How a Small Helical Binder Meets a Prolyl Isomerase

How does a small three-helix protein settle against the surface of an enzyme? Our target is a peptidyl-prolyl cis-trans isomerase, an enzyme that helps the peptide bonds before prolines switch between two shapes. Everything here about structure and binding is computed, not measured at the bench.

The target's sequence is: MCCEILGYVRLNTTHGQINLELHCDITPKTCENFIILCKKGYYNGTQFHRSIRHFMIQGGDPTGKGTGGESAWTDAFEDEIRPNLHHEGRGVLSMANSGPATNKSQFFITYRSCKHLDGKHTIFGKNL

The 83-residue binder begins as: QIFRLLNKPGQTEREREIVKEFNELYEKAAKKGPEQAKYLLMIINLAQDDNGRLAGSDDDEEDFDEVVADIKKDFADIRAALQ

Computed backbone of the complex, before any changes:
């Protein structure tokens, strides 16, 4: 995974480019985390280690095993839940977590509506 | 400290099976492999709503079958990592 940042983020993957628009004004800390990690090359060489064809793809773990990753500040950080943002449709960019306020580096992009995730995962962008 | 999922009204038998398997595996992981315990929580937090229903449970059966199969594969991988 290789990133280009031009006000938006482009992930250059073995399966093509994924263009992401970040909701920087809405979820500023989560977006800052993602941008810092992109800029420092933290995601370079990482895999989408979990892919469920009709559900989502999940990545952002340098170990590739699903167990790793650190935030831009090392420690986990708080959720930024917004009532007007929903996991509706394909292409929602959201943070993976292991419970409340456990955000670090792992993220997922939806292939379909996943409304069961609303209120639990920070939505911080979209696939263009 | 042992985290356990509870069964909830409205779950299918396959969903109850996932809860049972998660609880068994999490108990092991909490003792032997805290990274695997964290990963189990990440899997279930993405897969399950507050009512214990799995992603895809309201969709066609082929999509639901794939979600269940992927969860079971993740559990098998974790079980192997714990030995």

Where does this starting design sit? In the model, its second helix does most of the work. Y39 lies against the target's R50, G66 and T67, with E35 also on T67. L41 and M42 cover the stretch around A96, N97 and S98. L46 is the greasy centre, resting on the target's M56, F108, L117 and H121, while its backbone hydrogen-bonds to H116. In the loop that follows, D49 meets H116, A55 meets F55, and D59 forms a salt bridge with R112. The third helix adds D70 against I52 and D74 in a salt bridge with R50. This is our first incumbent, and each trial is compared with whichever design holds that place at the time.

Start with A47, on the second helix: does the A47D variant bind the target more tightly than the incumbent does? No, it is predicted to bind far less tightly, and the incumbent stays. A47 is a small residue that only grazes the target's H116. With aspartate there, the model finds no arrangement it can trust. A likely reason is that a larger, charged side chain suits this close-fitting spot poorly.

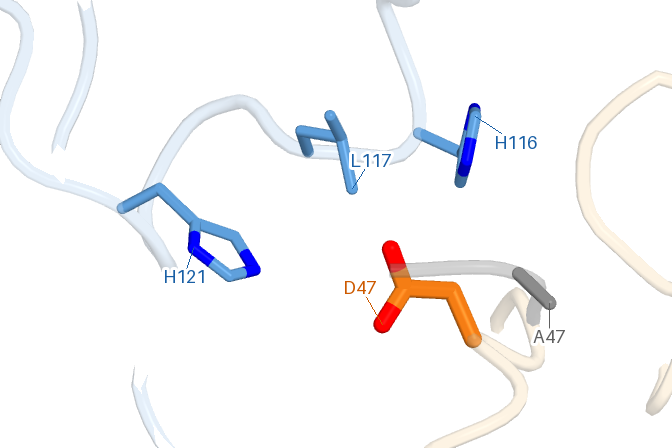
A47D on the binder, laid onto the earlier design's pose, near the target's H116, L117 and H121, with the old side chain gray, the new one orange and the target's residues blue. These views use one predicted model apiece and draw its polar contacts as dashes; a bond that most other predictions lack is treated as absent in the text.

Now take two mutations on the second helix together. Is this a worse binder after Y39Q/L46E than the incumbent is? Yes, the prediction is much worse, so neither mutation is carried forward. Y39 had covered R50, G66 and T67, and L46 had filled the greasy patch of M56, F108, L117 and H121. The variant has no dependable predicted pose. Putting a negative charge among greasy neighbours probably hurts, but the trial cannot divide the blame between the two positions.

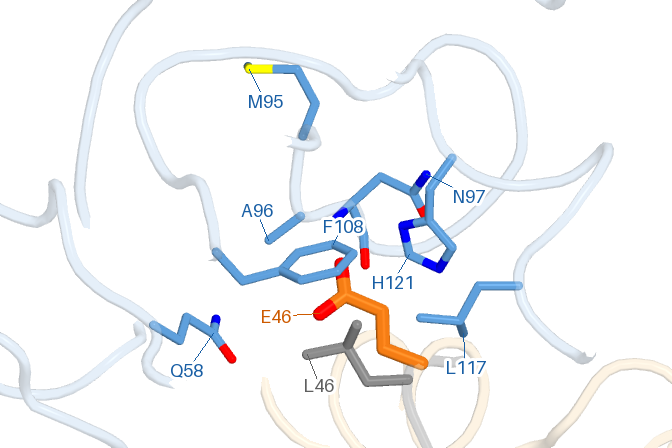
L46E on the binder, laid onto the earlier design's pose, beside target residues including M95, F108, L117 and H121.

What if position 46 is changed alone, to the smallest residue of all? Describe how the L46G variant binds compared with the incumbent. It is expected to bind far more weakly, and the incumbent remains. Leucine had contacts with M56, F108, L117 and H121; glycine has no side chain to offer them, and the modelled complex loses its definition. The simplest inference is that the greasy patch is left unfilled.

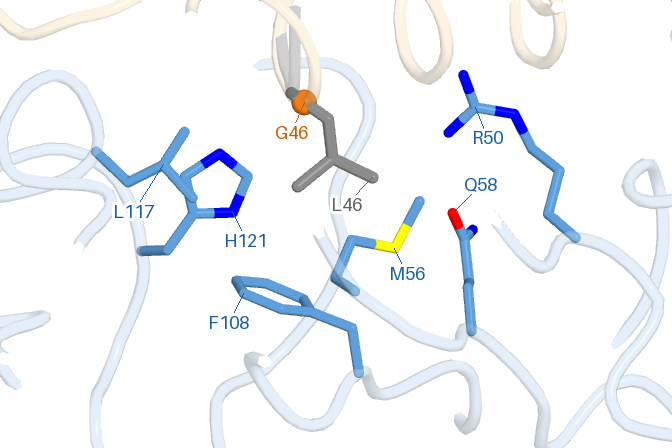
L46G on the binder, laid onto the earlier design's pose, facing target residues including M56, F108, L117 and H121.

Move into the loop after that helix. How would you rate D50W as a modification to the binder's binding? Harmful, most likely, and by a large margin; the incumbent is unchanged. D50 sits close to the target's K120, though only lightly in contact. Tryptophan swaps a small negative residue for a big aromatic one, and no reliable placement emerges. Bulk, the loss of charge beside a lysine, or both may be responsible.

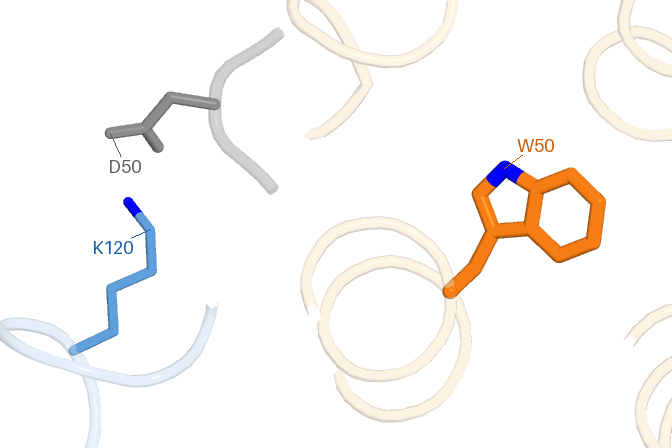
D50W on the binder, laid onto the earlier design's pose, next to the target's K120.

N45 is one residue before L46. Is binding preserved, improved or reduced following N45Y? Reduced, and severely, according to the prediction; asparagine stays. N45 brushes several target residues at once: N97, S98, G99, L117 and H121. With tyrosine in its place, the model cannot place the binder with any confidence. Probably this crowded position has little room for a large ring.

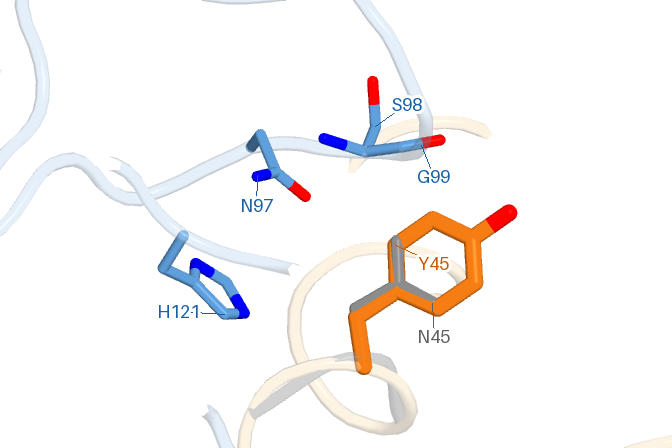
N45Y on the binder, laid onto the earlier design's pose, near the target's N97, S98, G99 and H121.

K38 is also on the second helix. Does the K38R variant bind more tightly than the incumbent does? Yes, it is predicted to be the tighter binder, and it becomes the new incumbent. K38 had stood close to the target's K104, positive beside positive. R38 is just as positive, but it lightly touches S98 instead, and the clash of like charges is no longer seen. Relief from that repulsion is a reasonable inference.

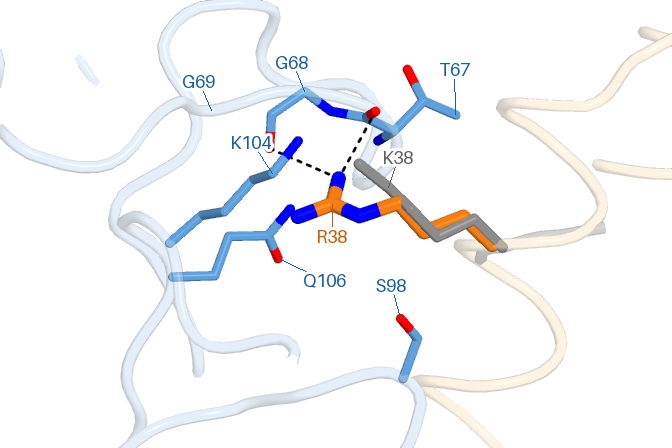
K38R on the binder, among target residues including T67, S98, K104 and Q106.

With R38 in place, turn to D49, at the start of the loop. Is the binder a worse one after D49E? Yes, much worse by prediction, and the incumbent keeps D49. Aspartate rests against the target's H116. Glutamate carries the same charge on a longer side chain, yet the predicted complex falls apart. Since the charge has not changed, the extra length is the natural suspect.

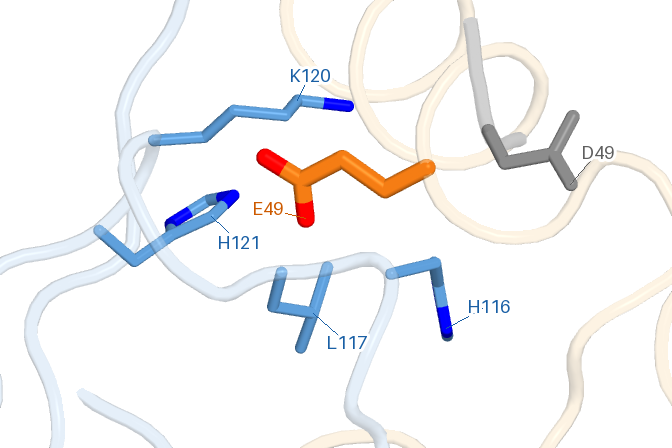
D49E on the binder, laid onto the earlier design's pose, near the target's H116, L117, K120 and H121.

On the third helix, E66 faces the target's R53. Describe how the E66R variant binds compared with the incumbent. The model has it binding about as well, so the mutation is not adopted. E66 had a salt bridge with R53 and lay against it. R66 puts positive beside positive and keeps only slight contact with I52 and R53. That so little changes suggests the original charge pair was contributing little.

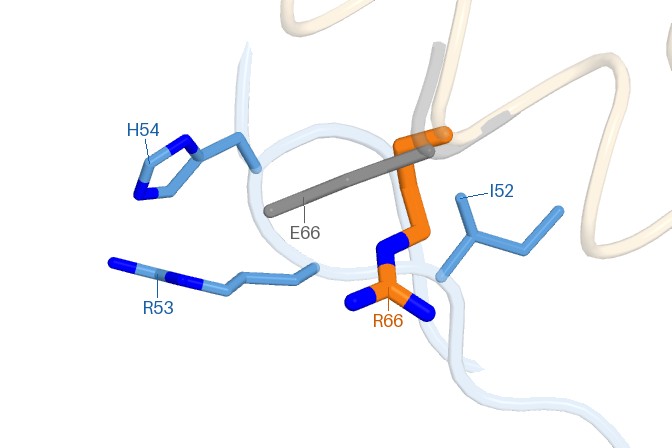
E66R on the binder, near the target's I52, R53 and H54.

Position 66 returns, this time with a partner from the loop. How would you rate S57A/E66A as a modification? Beneficial, most likely, and both mutations join the incumbent. Neither S57 nor A57 has a lasting contact with the target. A66 gives up the salt bridge but still rests on R53. Elsewhere, the binder's D63 gains a hydrogen bond to H54, and D70 gains a salt bridge with R50. Those new polar contacts may account for the gain, but nothing here shows which mutation matters.

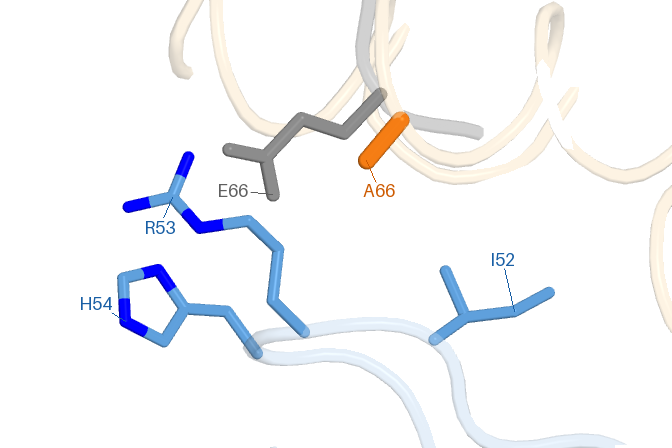
E66A on the binder, near the target's I52, R53 and H54.

L41 lies on the second helix, against the target's S98. Is binding preserved, improved or reduced following L41F? Reduced, by a wide margin in the prediction, so leucine stays. Look at the contacts and you find a puzzle: F41 still lies against S98, just as L41 did. The listed contacts do not explain the drop. Phenylalanine's greater size could be a poor fit, but that is only a guess.

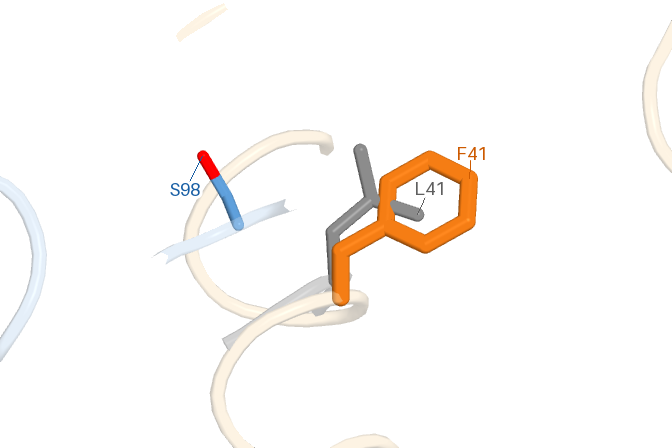
L41F on the binder, against the target's S98.

The incumbent has changed since D49 was last tested, so the question can be asked again. Does the D49E variant bind more tightly than this newer incumbent does? No, it is again predicted to bind far less tightly, and D49 is kept. The aspartate's contact with H116 is again replaced by a complex the model cannot pin down. The mutations at 38, 57 and 66 have not made the longer acid acceptable.

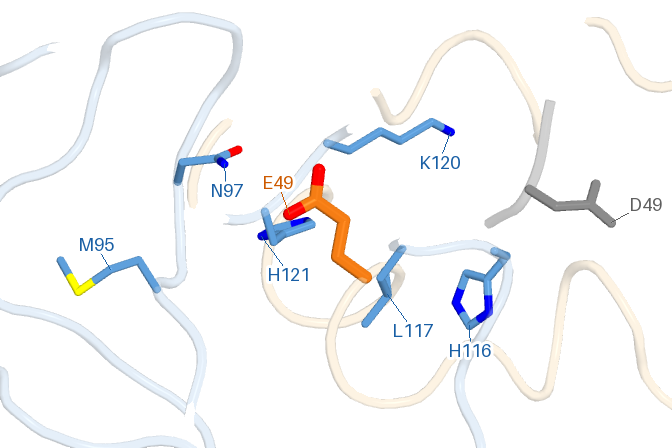
D49E on the newer incumbent, laid onto the earlier design's pose, near target residues including N97, H116, L117 and K120.

Two more positions on the second helix change together. Is this a worse binder after Q36G/I43V? Yes, it is modelled as far worse, and both mutations are dropped. Q36 had lightly touched the target's T67, and G36 does not reach it. V43 still meets R50, as I43 did, but the binder's Y39 loses its own contact with R50. Glycine tends to loosen a helix, which may be the cause, though the pair was never separated.

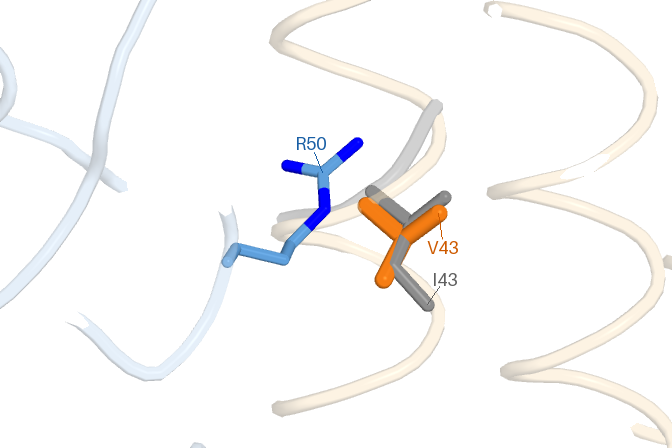
I43V on the binder, beside the target's R50.

Y39 has now come up more than once. Describe how the Y39L variant, with that one mutation, binds compared with the incumbent. It is expected to bind about equally well, and the incumbent stands. Tyrosine touches R50, G66 and T67; leucine keeps G66 and T67 but lets go of R50. Enough greasy surface probably remains for the ring not to be essential.

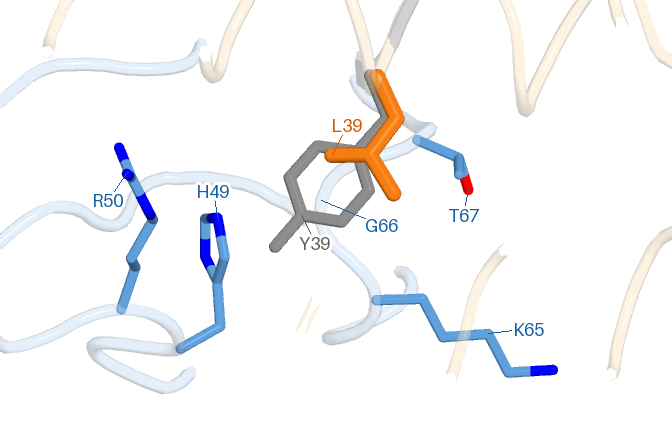
Y39L on the binder, near target residues including R50, G66 and T67.

D74, on the third helix, forms a salt bridge with the target's R50. How would you rate D74Q? Beneficial, most likely, and by a large margin, so Q74 enters the incumbent. That may surprise you, because the salt bridge is gone. Q74 still lies against R50, however, and Y39 now also meets H49. Since D70 already pairs with R50, a second acid may be surplus, but the contacts alone do not account for so large a gain.

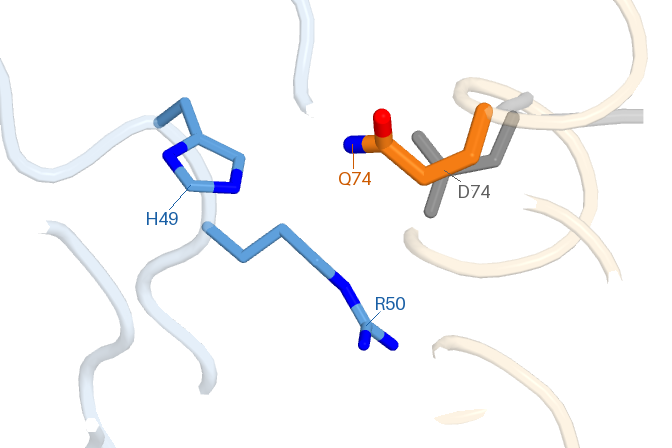
D74Q on the binder, near the target's H49 and R50.

Back to L46, now paired with a loop residue. Is binding preserved, improved or reduced following L46Q/D59L? Preserved, as far as the model can tell, and the incumbent is unchanged. Q46 hydrogen-bonds to R50 and Q58 and still lies against M56 and L117, though it loses F108. L59 exchanges a salt bridge with R112 for plain contact. R38, Y39 and I43 each lose a contact too. The new hydrogen bonds may offset some losses, but the two mutations cannot be judged apart.

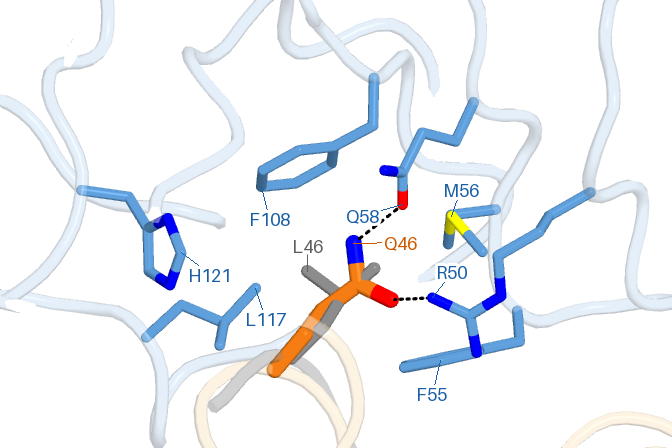
L46Q on the binder, near target residues including R50, M56, Q58 and L117.

D63, on the third helix, has salt bridges with the target's R53 and R112 and a hydrogen bond to H54. Does the D63N variant bind more tightly than the incumbent does? No, it is predicted to bind just about as tightly, and D63 stays. Asparagine is similar in size but uncharged, and it only skims those residues. Meanwhile the binder's D60 takes up a salt bridge with R112, which may make up for part of the loss.

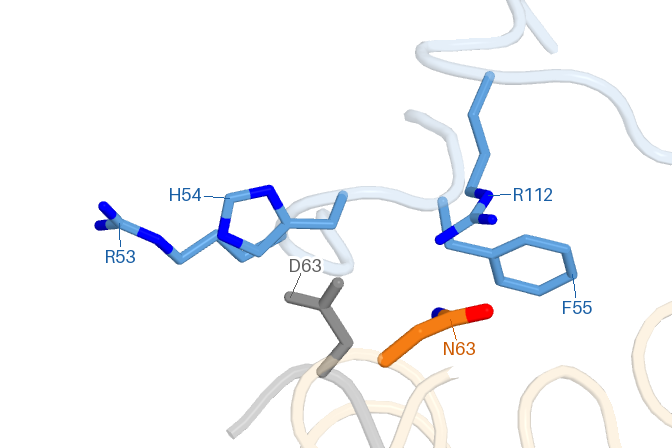
D63N on the binder, near the target's R53, H54, F55 and R112.

What about a small greasy residue at 46? Is the binder a worse one after L46A? Yes, far worse by prediction, so leucine holds its place. The backbone hydrogen bond to H116 survives, but the side-chain contacts with M56, F108 and L117 are gone. Y39 also loses H49 and R50, and D50 loses its salt bridge with K120. Alanine is greasy but small, so size seems to be what is missing.

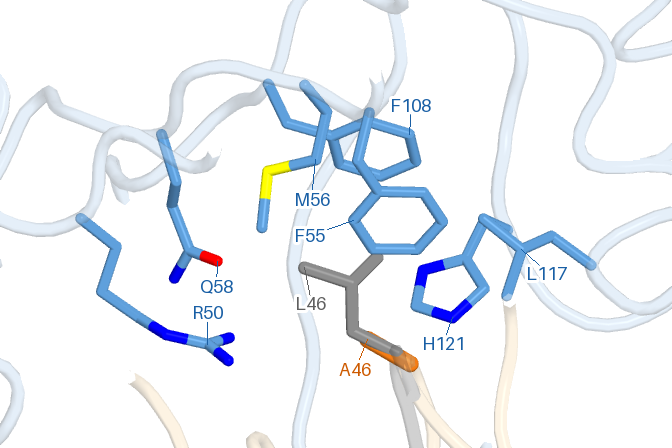
L46A on the binder, near target residues including M56, F108, L117 and H121.

E35, at the near end of the second helix, rests on the target's T67. Describe how the E35Q variant binds compared with the incumbent. The two are modelled as binding about equally, and glutamate is retained. Q35 is nearly the same size and still rests on T67. D50 loses its salt bridge with K120, again without visible cost. The negative charge at 35 is probably not important here.

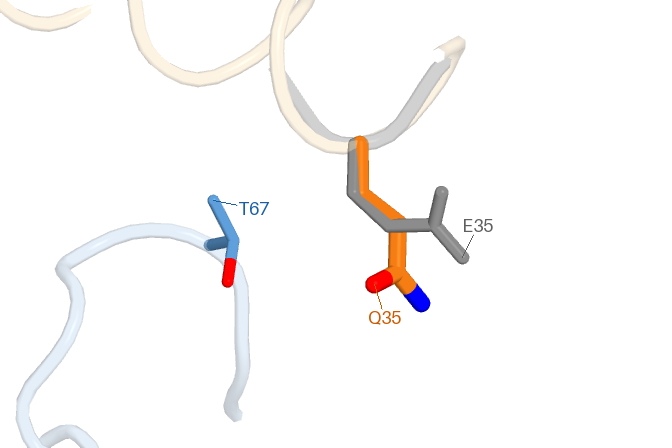
E35Q on the binder, against the target's T67.

One more question for position 46: how would you rate L46Y? Neutral, most likely, so the incumbent is kept. Y46 holds M56, F108 and L117, adds I52, and keeps the backbone hydrogen bond to H116. Y39 loses H49 and R50, and the salt bridge from D50 to K120 disappears. A large aromatic side chain can evidently cover this greasy patch in the model, with gains and losses roughly balancing.

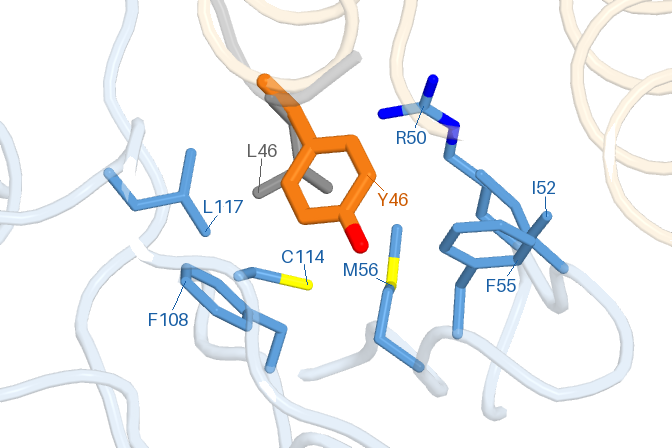
L46Y on the binder, near target residues including I52, M56, F108 and L117.

The trials end there, and the best design is the one carrying K38R, S57A, E66A and D74Q. It is predicted to bind far better than the starting design, and its modelled interface is a confident one.

The final sequence is: QIFRLLNKPGQTEREREIVKEFNELYEKAAKKGPEQARYLLMIINLAQDDNGRLAGADDDEEDFDAVVADIKKQFADIRAALQ

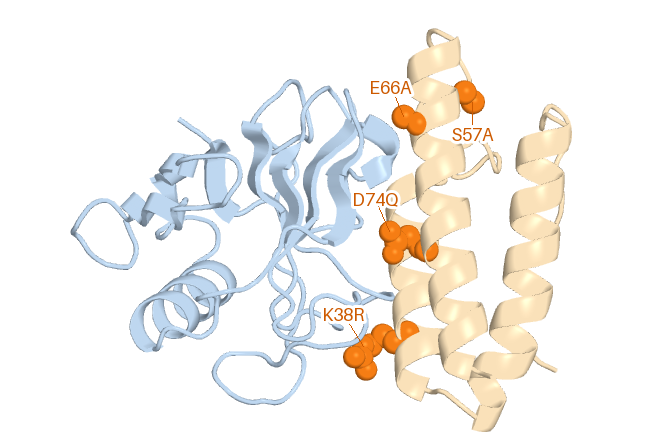
The whole final complex, with the target pale blue, the binder pale orange and the side chains that differ from the start shown as orange spheres.

So what does this target want from a binder? The predictions favor a second helix that carries the centre of the interface, with position 46 over M56, F108 and L117. That position needs a side chain with some size. Leucine and tyrosine serve about equally, and glutamine was tolerated alongside D59L, whereas glycine and alanine fail badly. Glutamate also failed there, though only in company with Y39Q.

Around that centre, the predictions favor keeping what fits closely: alanine at 47, asparagine at 45, leucine at 41 and aspartate at 49. Each bulkier or longer replacement tried there did great harm, as did tryptophan at 50. At 39, a greasy side chain over G66 and T67 seems sufficient, whether tyrosine or leucine.

Charge calls for more restraint. The target offers R50, R53 and R112, and acids on the third helix and the loop before it can pair with them. Yet losing such a pair was often harmless in the model, and at 74 glutamine looks much better than aspartate. At 38, arginine is favored over a lysine held close to K104. The advice the predictions support is to fill the greasy patch first, avoid crowding its edges, and not to assume that every additional salt bridge will help.